User: What is the target, and where does the binder sit on it?

Expert: It is a DUF732 domain-containing protein from Corynebacterium, possibly just one domain of it. The site is mostly helical and brings together residues from both ends of the chain. All structures and binding effects here are computed predictions, so experiments could show something different.

User: The target sequence is: MMDGIYADMMRDEGIDVTAGQMSQLSAQVCDAFDAGAGQEEALGIVQEVTGETGWRATRLLQGAVVNRCSQHADNTY

The starting design, a 74-residue minibinder, is: MRRKLLSIKVTPDGNLYEVIVEVDGEVHRAHFPRPPNPAGKGKLIKNLQRMAEIVEDPAYRAAILSLIEYLRRQ

Predicted structure:
Amino acid sequence: MMDGIYADMMRDEGIDVTAGQMSQLSAQVCDAFDAGAGQEEALGIVQEVTGETGWRATRLLQGAVVNRCSQHADNTY
Amino acid sequence: MRRKLLSIKVTPDGNLYEVIVEVDGEVHRAHFPRPPNPAGKGKLIKNLQRMAEIVEDPAYRAAILSLIEYLRRQ
């Protein structure tokens, strides 16, 4: 499962996230971007799922997108 | 299967690698987290190796393997 590997990558950077949270983040963030959401709405999803804000939320957003919807990677930076 | 690495670049913000490969005449673009600290390169390589073992898409695997080789040459 790629979700667990991406969660491990986030934890290697000091961001405490589970494989389940990464799975939920990727699904919700990718669905939101597919529906036309912007980065601000996506960061709100990250905060709702994980409680993270600031640089950690931005990094989690990047991880979630490259995990399952890499076509949206340009919306994360 | 015919595979060709087209490019590996760091995104403008420094946070991701962009890997572009051609597999059987089709261009594929993939992104991977870039560690903020050079000490994270070894861990990234280990995680990329794990991903290469489980990924089913040959183009995605080609991108992963290309990035591993690139990182090892640095």

For the first round, is the binder replacement P36->A likely to gain or lose affinity?

Expert: Likely neither; predicted affinity holds. In a binder loop, P36 rests against the target's E13, while alanine finds no steady partner. Binder L16 also picks up target Q62. The E13 contact seems dispensable, and the starting design remains the incumbent, the best so far.

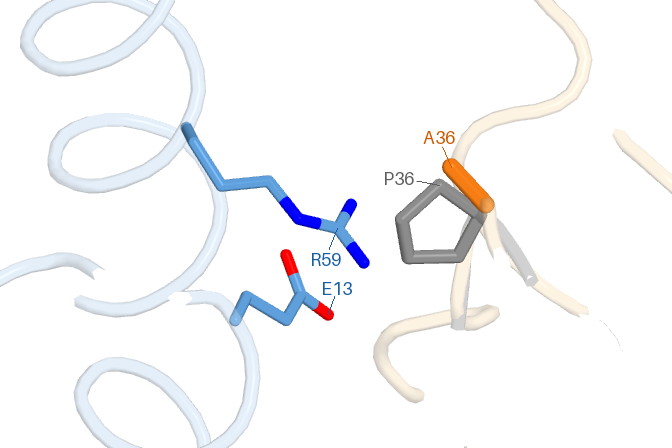
P36->A near target E13 and R59, with the old side chain gray, the new one orange and target residues blue. In every panel, a dashed line is a polar contact in that particular model; some don't hold up in repeat predictions, and the text doesn't count them.

User: Which way is D13->E predicted to shift affinity?

Expert: Neither way; modelled affinity is about the same. Binder loop residue D13 hydrogen-bonds to target Q62 and packs against target Y77. The longer glutamate keeps only Y77, and binder P12 loses that ring. However, binder N15 gains a hydrogen bond to Q62 and binder L44 reaches target M9, which may compensate. D13 stays.

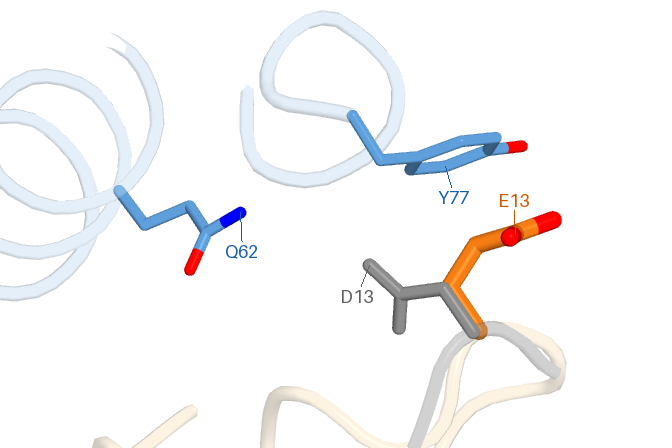
D13->E with target Q62 and Y77.

User: Is H31->F expected to be a gain-of-affinity replacement?

Expert: Yes, predicted affinity improves. On the binder's third strand, H31 lies against target V66 and A73 and makes hydrogen bonds with target S70, including a backbone one. Phenylalanine gives those bonds up but keeps the packing, and binder L16 gains target Q62. A nonpolar ring probably suits the valine and alanine better than a polar one. F31 joins the incumbent.

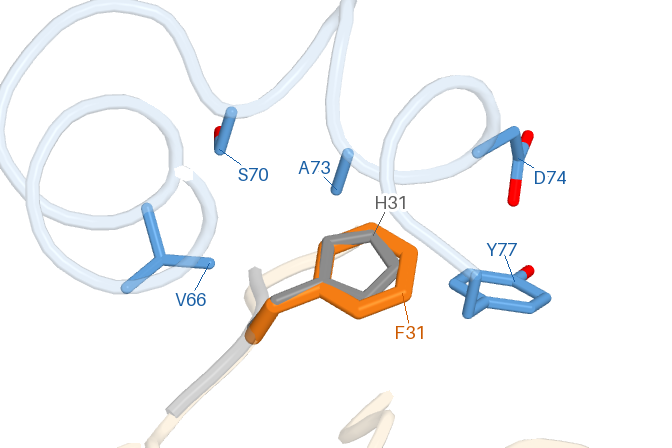
H31->F with target V66, S70, A73, D74 and Y77.

User: Does R50->N weaken the modelled interaction?

Expert: Yes, it is predicted to. From the binder's first helix, R50 packs against target I5 and forms a salt bridge with target D8. Short, neutral asparagine loses the bridge and only grazes I5. Binder I54 picks up I5, but that apparently cannot replace arginine's reach and charge. R50 is kept.

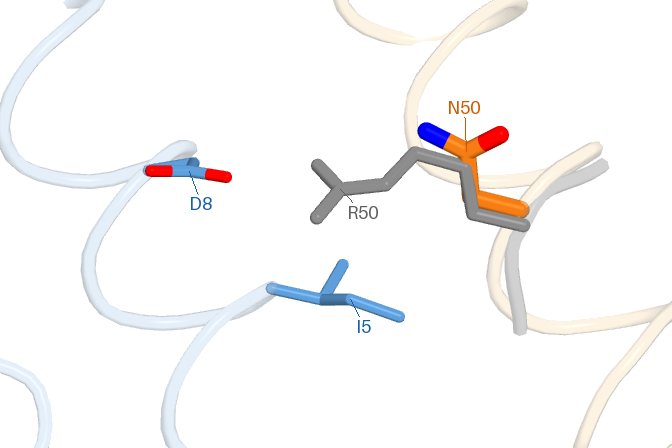
R50->N with target I5 and D8.

User: Is M51->F worth synthesizing if I want tighter predicted binding?

Expert: No, it is expected to bind worse. Also on the first helix, binder M51 nestles among target M2, I5 and Y6. Phenylalanine keeps these and adds target M9, while binder L16 loses target Y77. The local contacts don't explain the drop, though a rigid ring may fit less comfortably than flexible methionine. M51 stays.

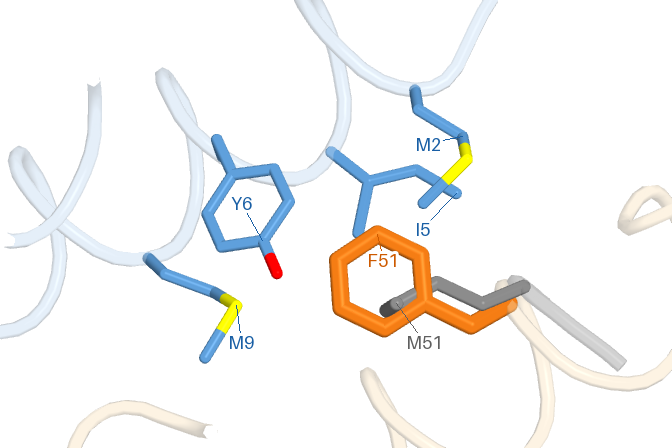
M51->F with target M2, I5, Y6 and M9.

User: Say whether K43->N raises computed binding.

Expert: It doesn't; predicted binding is flat. K43, on the binder's first helix, leans on target D12 without forming a salt bridge, and asparagine makes the same contact. That suggests the positive charge contributes little here. The incumbent keeps K43.

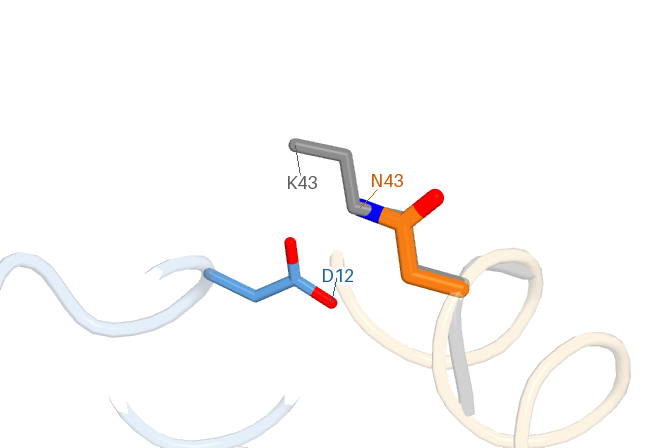
K43->N with target D12.

User: Is D13->E predicted to gain or lose affinity now that the incumbent has F31?

Expert: It is expected to lose it. Glutamate again keeps target Y77 and drops the hydrogen bond to target Q62, but this time binder N15 does not take that bond over. Binder L16 also loses Q62 and Y77, though binder I54 gains target I5. An uncompensated loss may be why a replacement tolerated earlier now costs something. D13 remains.

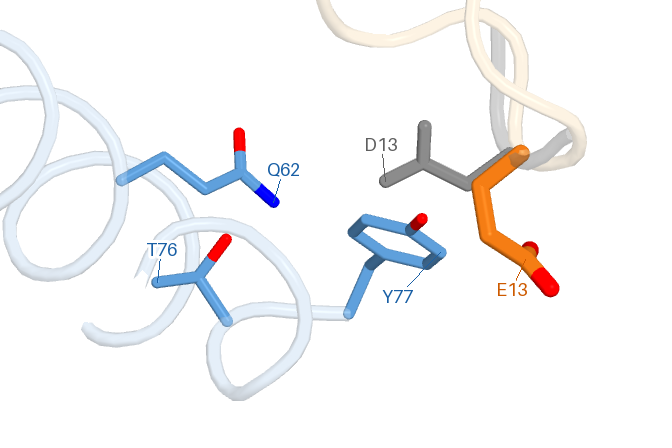
D13->E with target Q62, T76 and Y77.

User: In which direction does F31->L move modelled affinity?

Expert: Downward; affinity is expected to drop. The binder's phenylalanine spans target V66 and A73, whereas leucine reaches only V66. Being hydrophobic seems insufficient at this strand position without the breadth of a ring. F31 stays.

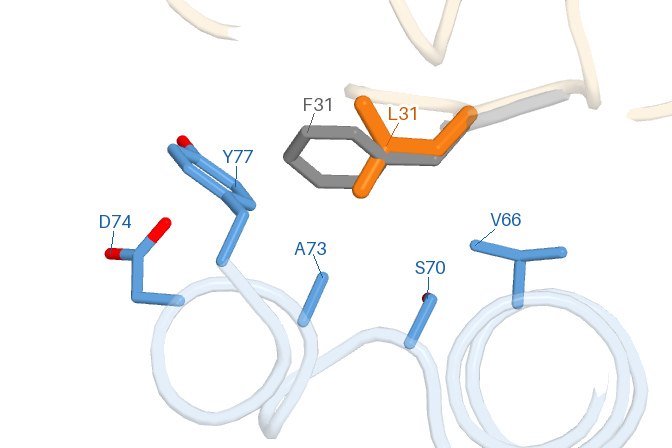
F31->L with target V66, S70, A73, D74 and Y77.

User: Does I54->L count as a predicted gain-of-affinity replacement?

Expert: No, modelled affinity is about the same. On the binder's first helix, I54 touches target M1 and M2. Leucine retains only M2, and binder Y60 loses its own contact with M2. This patch at the start of the target chain appears to accept either aliphatic shape. The incumbent retains I54.

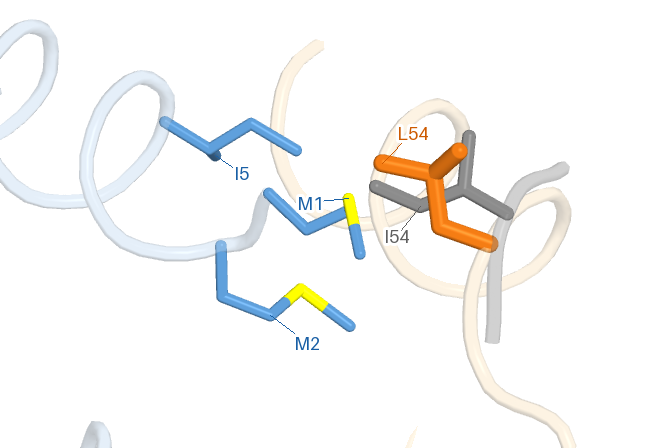
I54->L with target M1, M2 and I5.

User: Is L16->I expected to loosen the binder's hold?

Expert: Yes, the predicted interaction weakens. From the binder's second strand, L16 contacts target Q62, V66 and Y77. Isoleucine keeps Q62 and V66 but misses Y77. It branches closer to the backbone, which plausibly leaves less bulk where the tyrosine lies. L16 is kept.

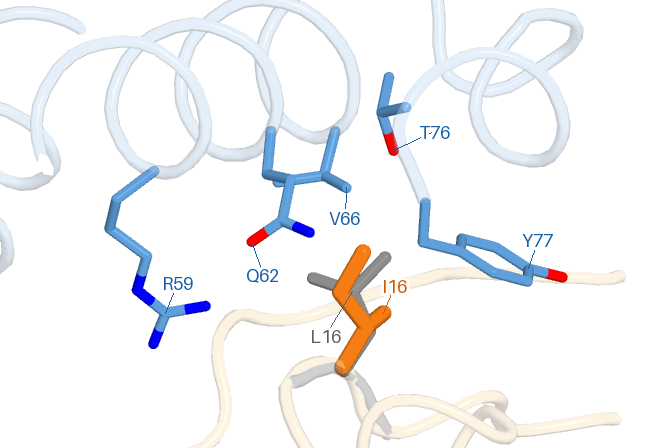
L16->I with target R59, Q62, V66, T76 and Y77.

User: Would D13->Y be worth making for tighter predicted binding?

Expert: No, it is predicted to bind worse. Tyrosine still packs against target Y77, and it adds a backbone hydrogen bond there and a hydrogen bond to target D74. But the bond to target Q62 disappears, binder T11 and P12 come away from Y77, and binder L16 loses Q62. The bulky ring seems to win its own contacts at its neighbors' expense. D13 stays.

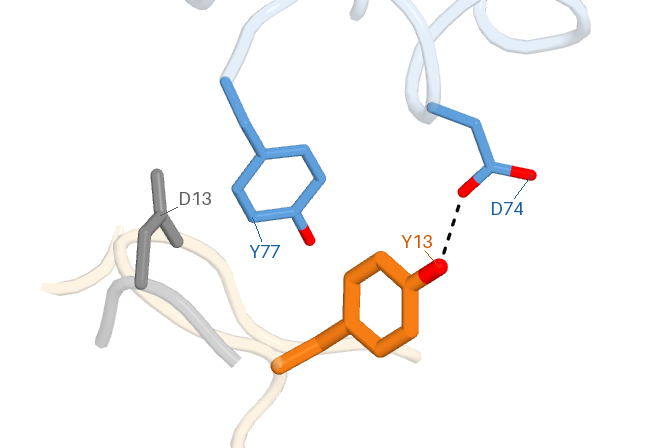
D13->Y with target D74 and Y77, the old binder laid onto the new pose.

User: Does F31->N raise modelled binding?

Expert: It doesn't; it lowers predicted binding. Asparagine touches target V66 and A73 and restores the hydrogen bonds to target S70 that histidine made, while binder L16 loses target Q62. Taken with histidine and leucine, this suggests that broad nonpolar coverage matters more here than bonding to S70. F31 remains.

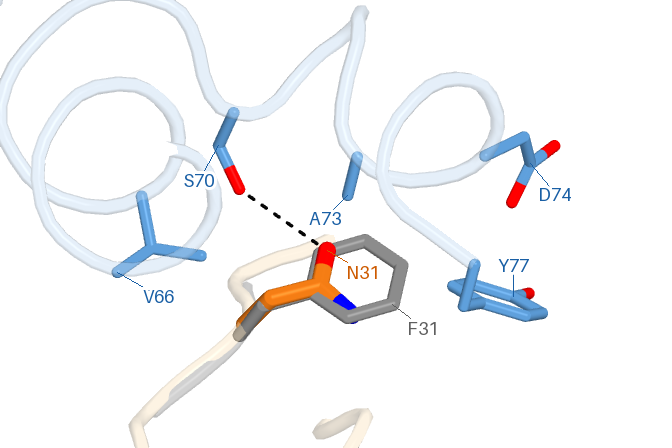
F31->N with target V66, S70, A73, D74 and Y77.

User: Assess whether P12->N is expected to gain or lose affinity.

Expert: It is predicted to lose affinity. Binder loop residue P12 sits against target Y77, which asparagine hardly reaches. Proline rings pack well on aromatic side chains and also stiffen loops, so either property could be what is missed. P12 is retained.

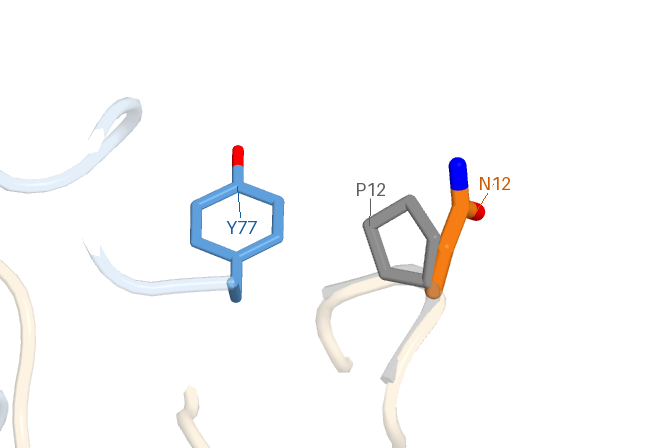
P12->N with target Y77.

User: Predict which way N47->H shifts affinity.

Expert: Upward; affinity is expected to rise. On the binder's first helix, N47 packs against target I5 and M9 and hydrogen-bonds to target D12. Histidine preserves all of that and also reaches target D8. Elsewhere, binder N15 gains a hydrogen bond to target Q62, and binder L16 loses target Y77. The imidazole probably helps by covering more surface while still bonding to the aspartate. H47 joins F31 in the incumbent.

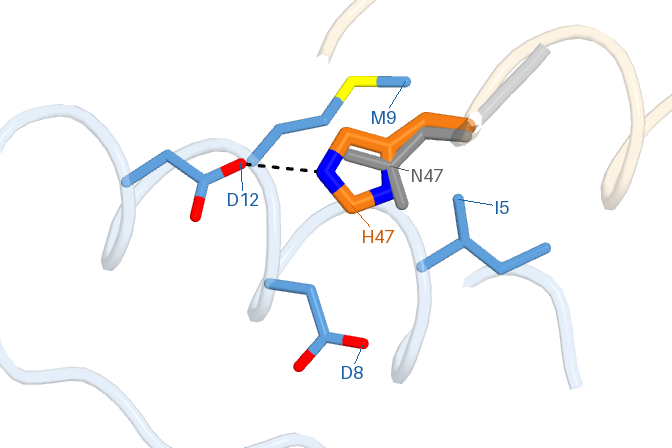
N47->H with target I5, D8, M9 and D12.

User: Is Y60->K predicted to be a gain-of-affinity replacement?

Expert: Yes, computed affinity improves. From the binder's second helix, Y60 packs against target M2 and hydrogen-bonds to target Y6. Lysine merely brushes target Y6, V66 and N67, and binder N15 loses its contacts with target Q62. Meanwhile, binder M51 gains target M9 and binder V55 gains M2. Lysine's own contacts don't account for the gain; perhaps removing the ring lets those neighbors settle closer. K60 is carried forward.

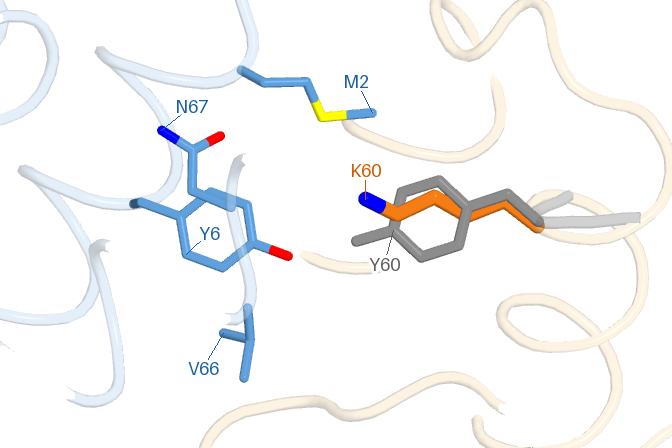
Y60->K with target M2, Y6, V66 and N67.

User: Does H47->L weaken the computed interaction?

Expert: Yes, in the prediction it does. Leucine matches histidine's packing against target I5, D8 and M9 but cannot hydrogen-bond to target D12, and a regained bond from binder N15 to target Q62 doesn't make up for it. With asparagine offering the bond and leucine the coverage, histidine seems favored for supplying both. H47 stays.

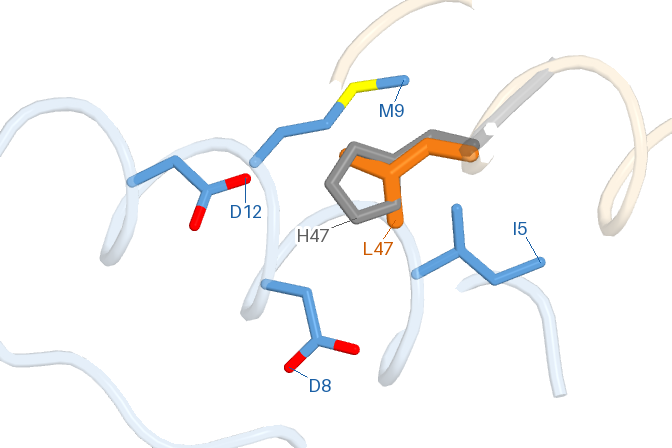
H47->L with target I5, D8, M9 and D12.

User: Is D13->R worth synthesizing if my goal is tighter predicted binding?

Expert: No, it is predicted to bind far worse. Arginine packs against target Y77 and makes a backbone hydrogen bond to it, but the bond to target Q62 is gone, and binder T11 and P12 both lose Y77. As with tyrosine, a large side chain seems to unseat the loop. Reversing the charge may add to the cost, though the contacts don't establish that. D13 is kept.

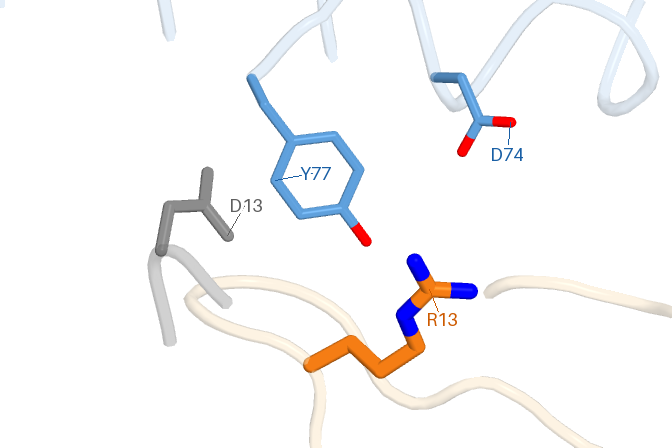
D13->R with target D74 and Y77, the old binder laid onto the new pose.

User: Which design is best overall?

Expert: The one carrying H31->F + N47->H + Y60->K. It is predicted to bind far better than the starting design, with a confidently modelled interface.

Its sequence is: MRRKLLSIKVTPDGNLYEVIVEVDGEVHRAFFPRPPNPAGKGKLIKHLQRMAEIVEDPAKRAAILSLIEYLRRQ

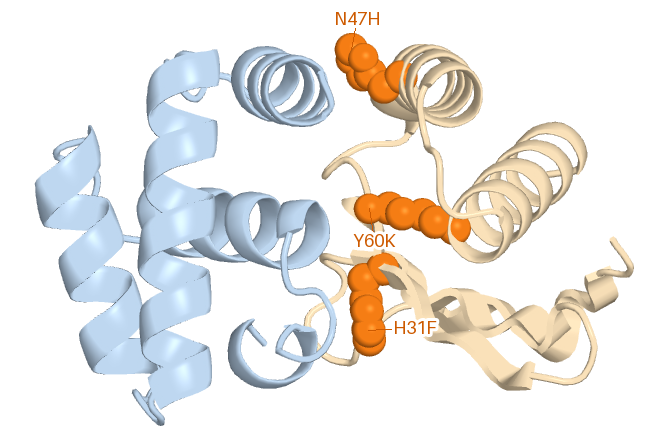
The whole final complex, with the target pale blue, the binder pale orange and the side chains of H31->F + N47->H + Y60->K as orange spheres.

User: What does this target want from a binder?

Expert: Against the target's first helix, the predictions favor flexible methionine at binder position 51, among target M2, I5, Y6 and M9. Position 47 suits histidine, which packs while hydrogen-bonding to target D12, and position 50 suits long, positive arginine paired with target D8. At 60, lysine is preferred to tyrosine, although it makes no steady contact itself.

Toward the target's other end, they favor a nonpolar aromatic ring at binder position 31 over target V66 and A73, and leucine at 16 reaching target Q62, V66 and Y77. The nearby binder loop does best with proline at 12 against Y77 and short aspartate at 13 bonded to Q62. Binder P33 on target Y6, M9 and V66, the salt bridge from binder R29 to target D74, and backbone bonds from binder N15 and R34 to target R59 also support the modelled interface, but those residues go untested. Binder positions 36, 43 and 54 each tolerate the replacement tried.

The predictions argue against larger side chains at 13, above all arginine, and against asparagine at 12, 31 or 50, leucine at 31 or 47, isoleucine at 16 and phenylalanine at 51.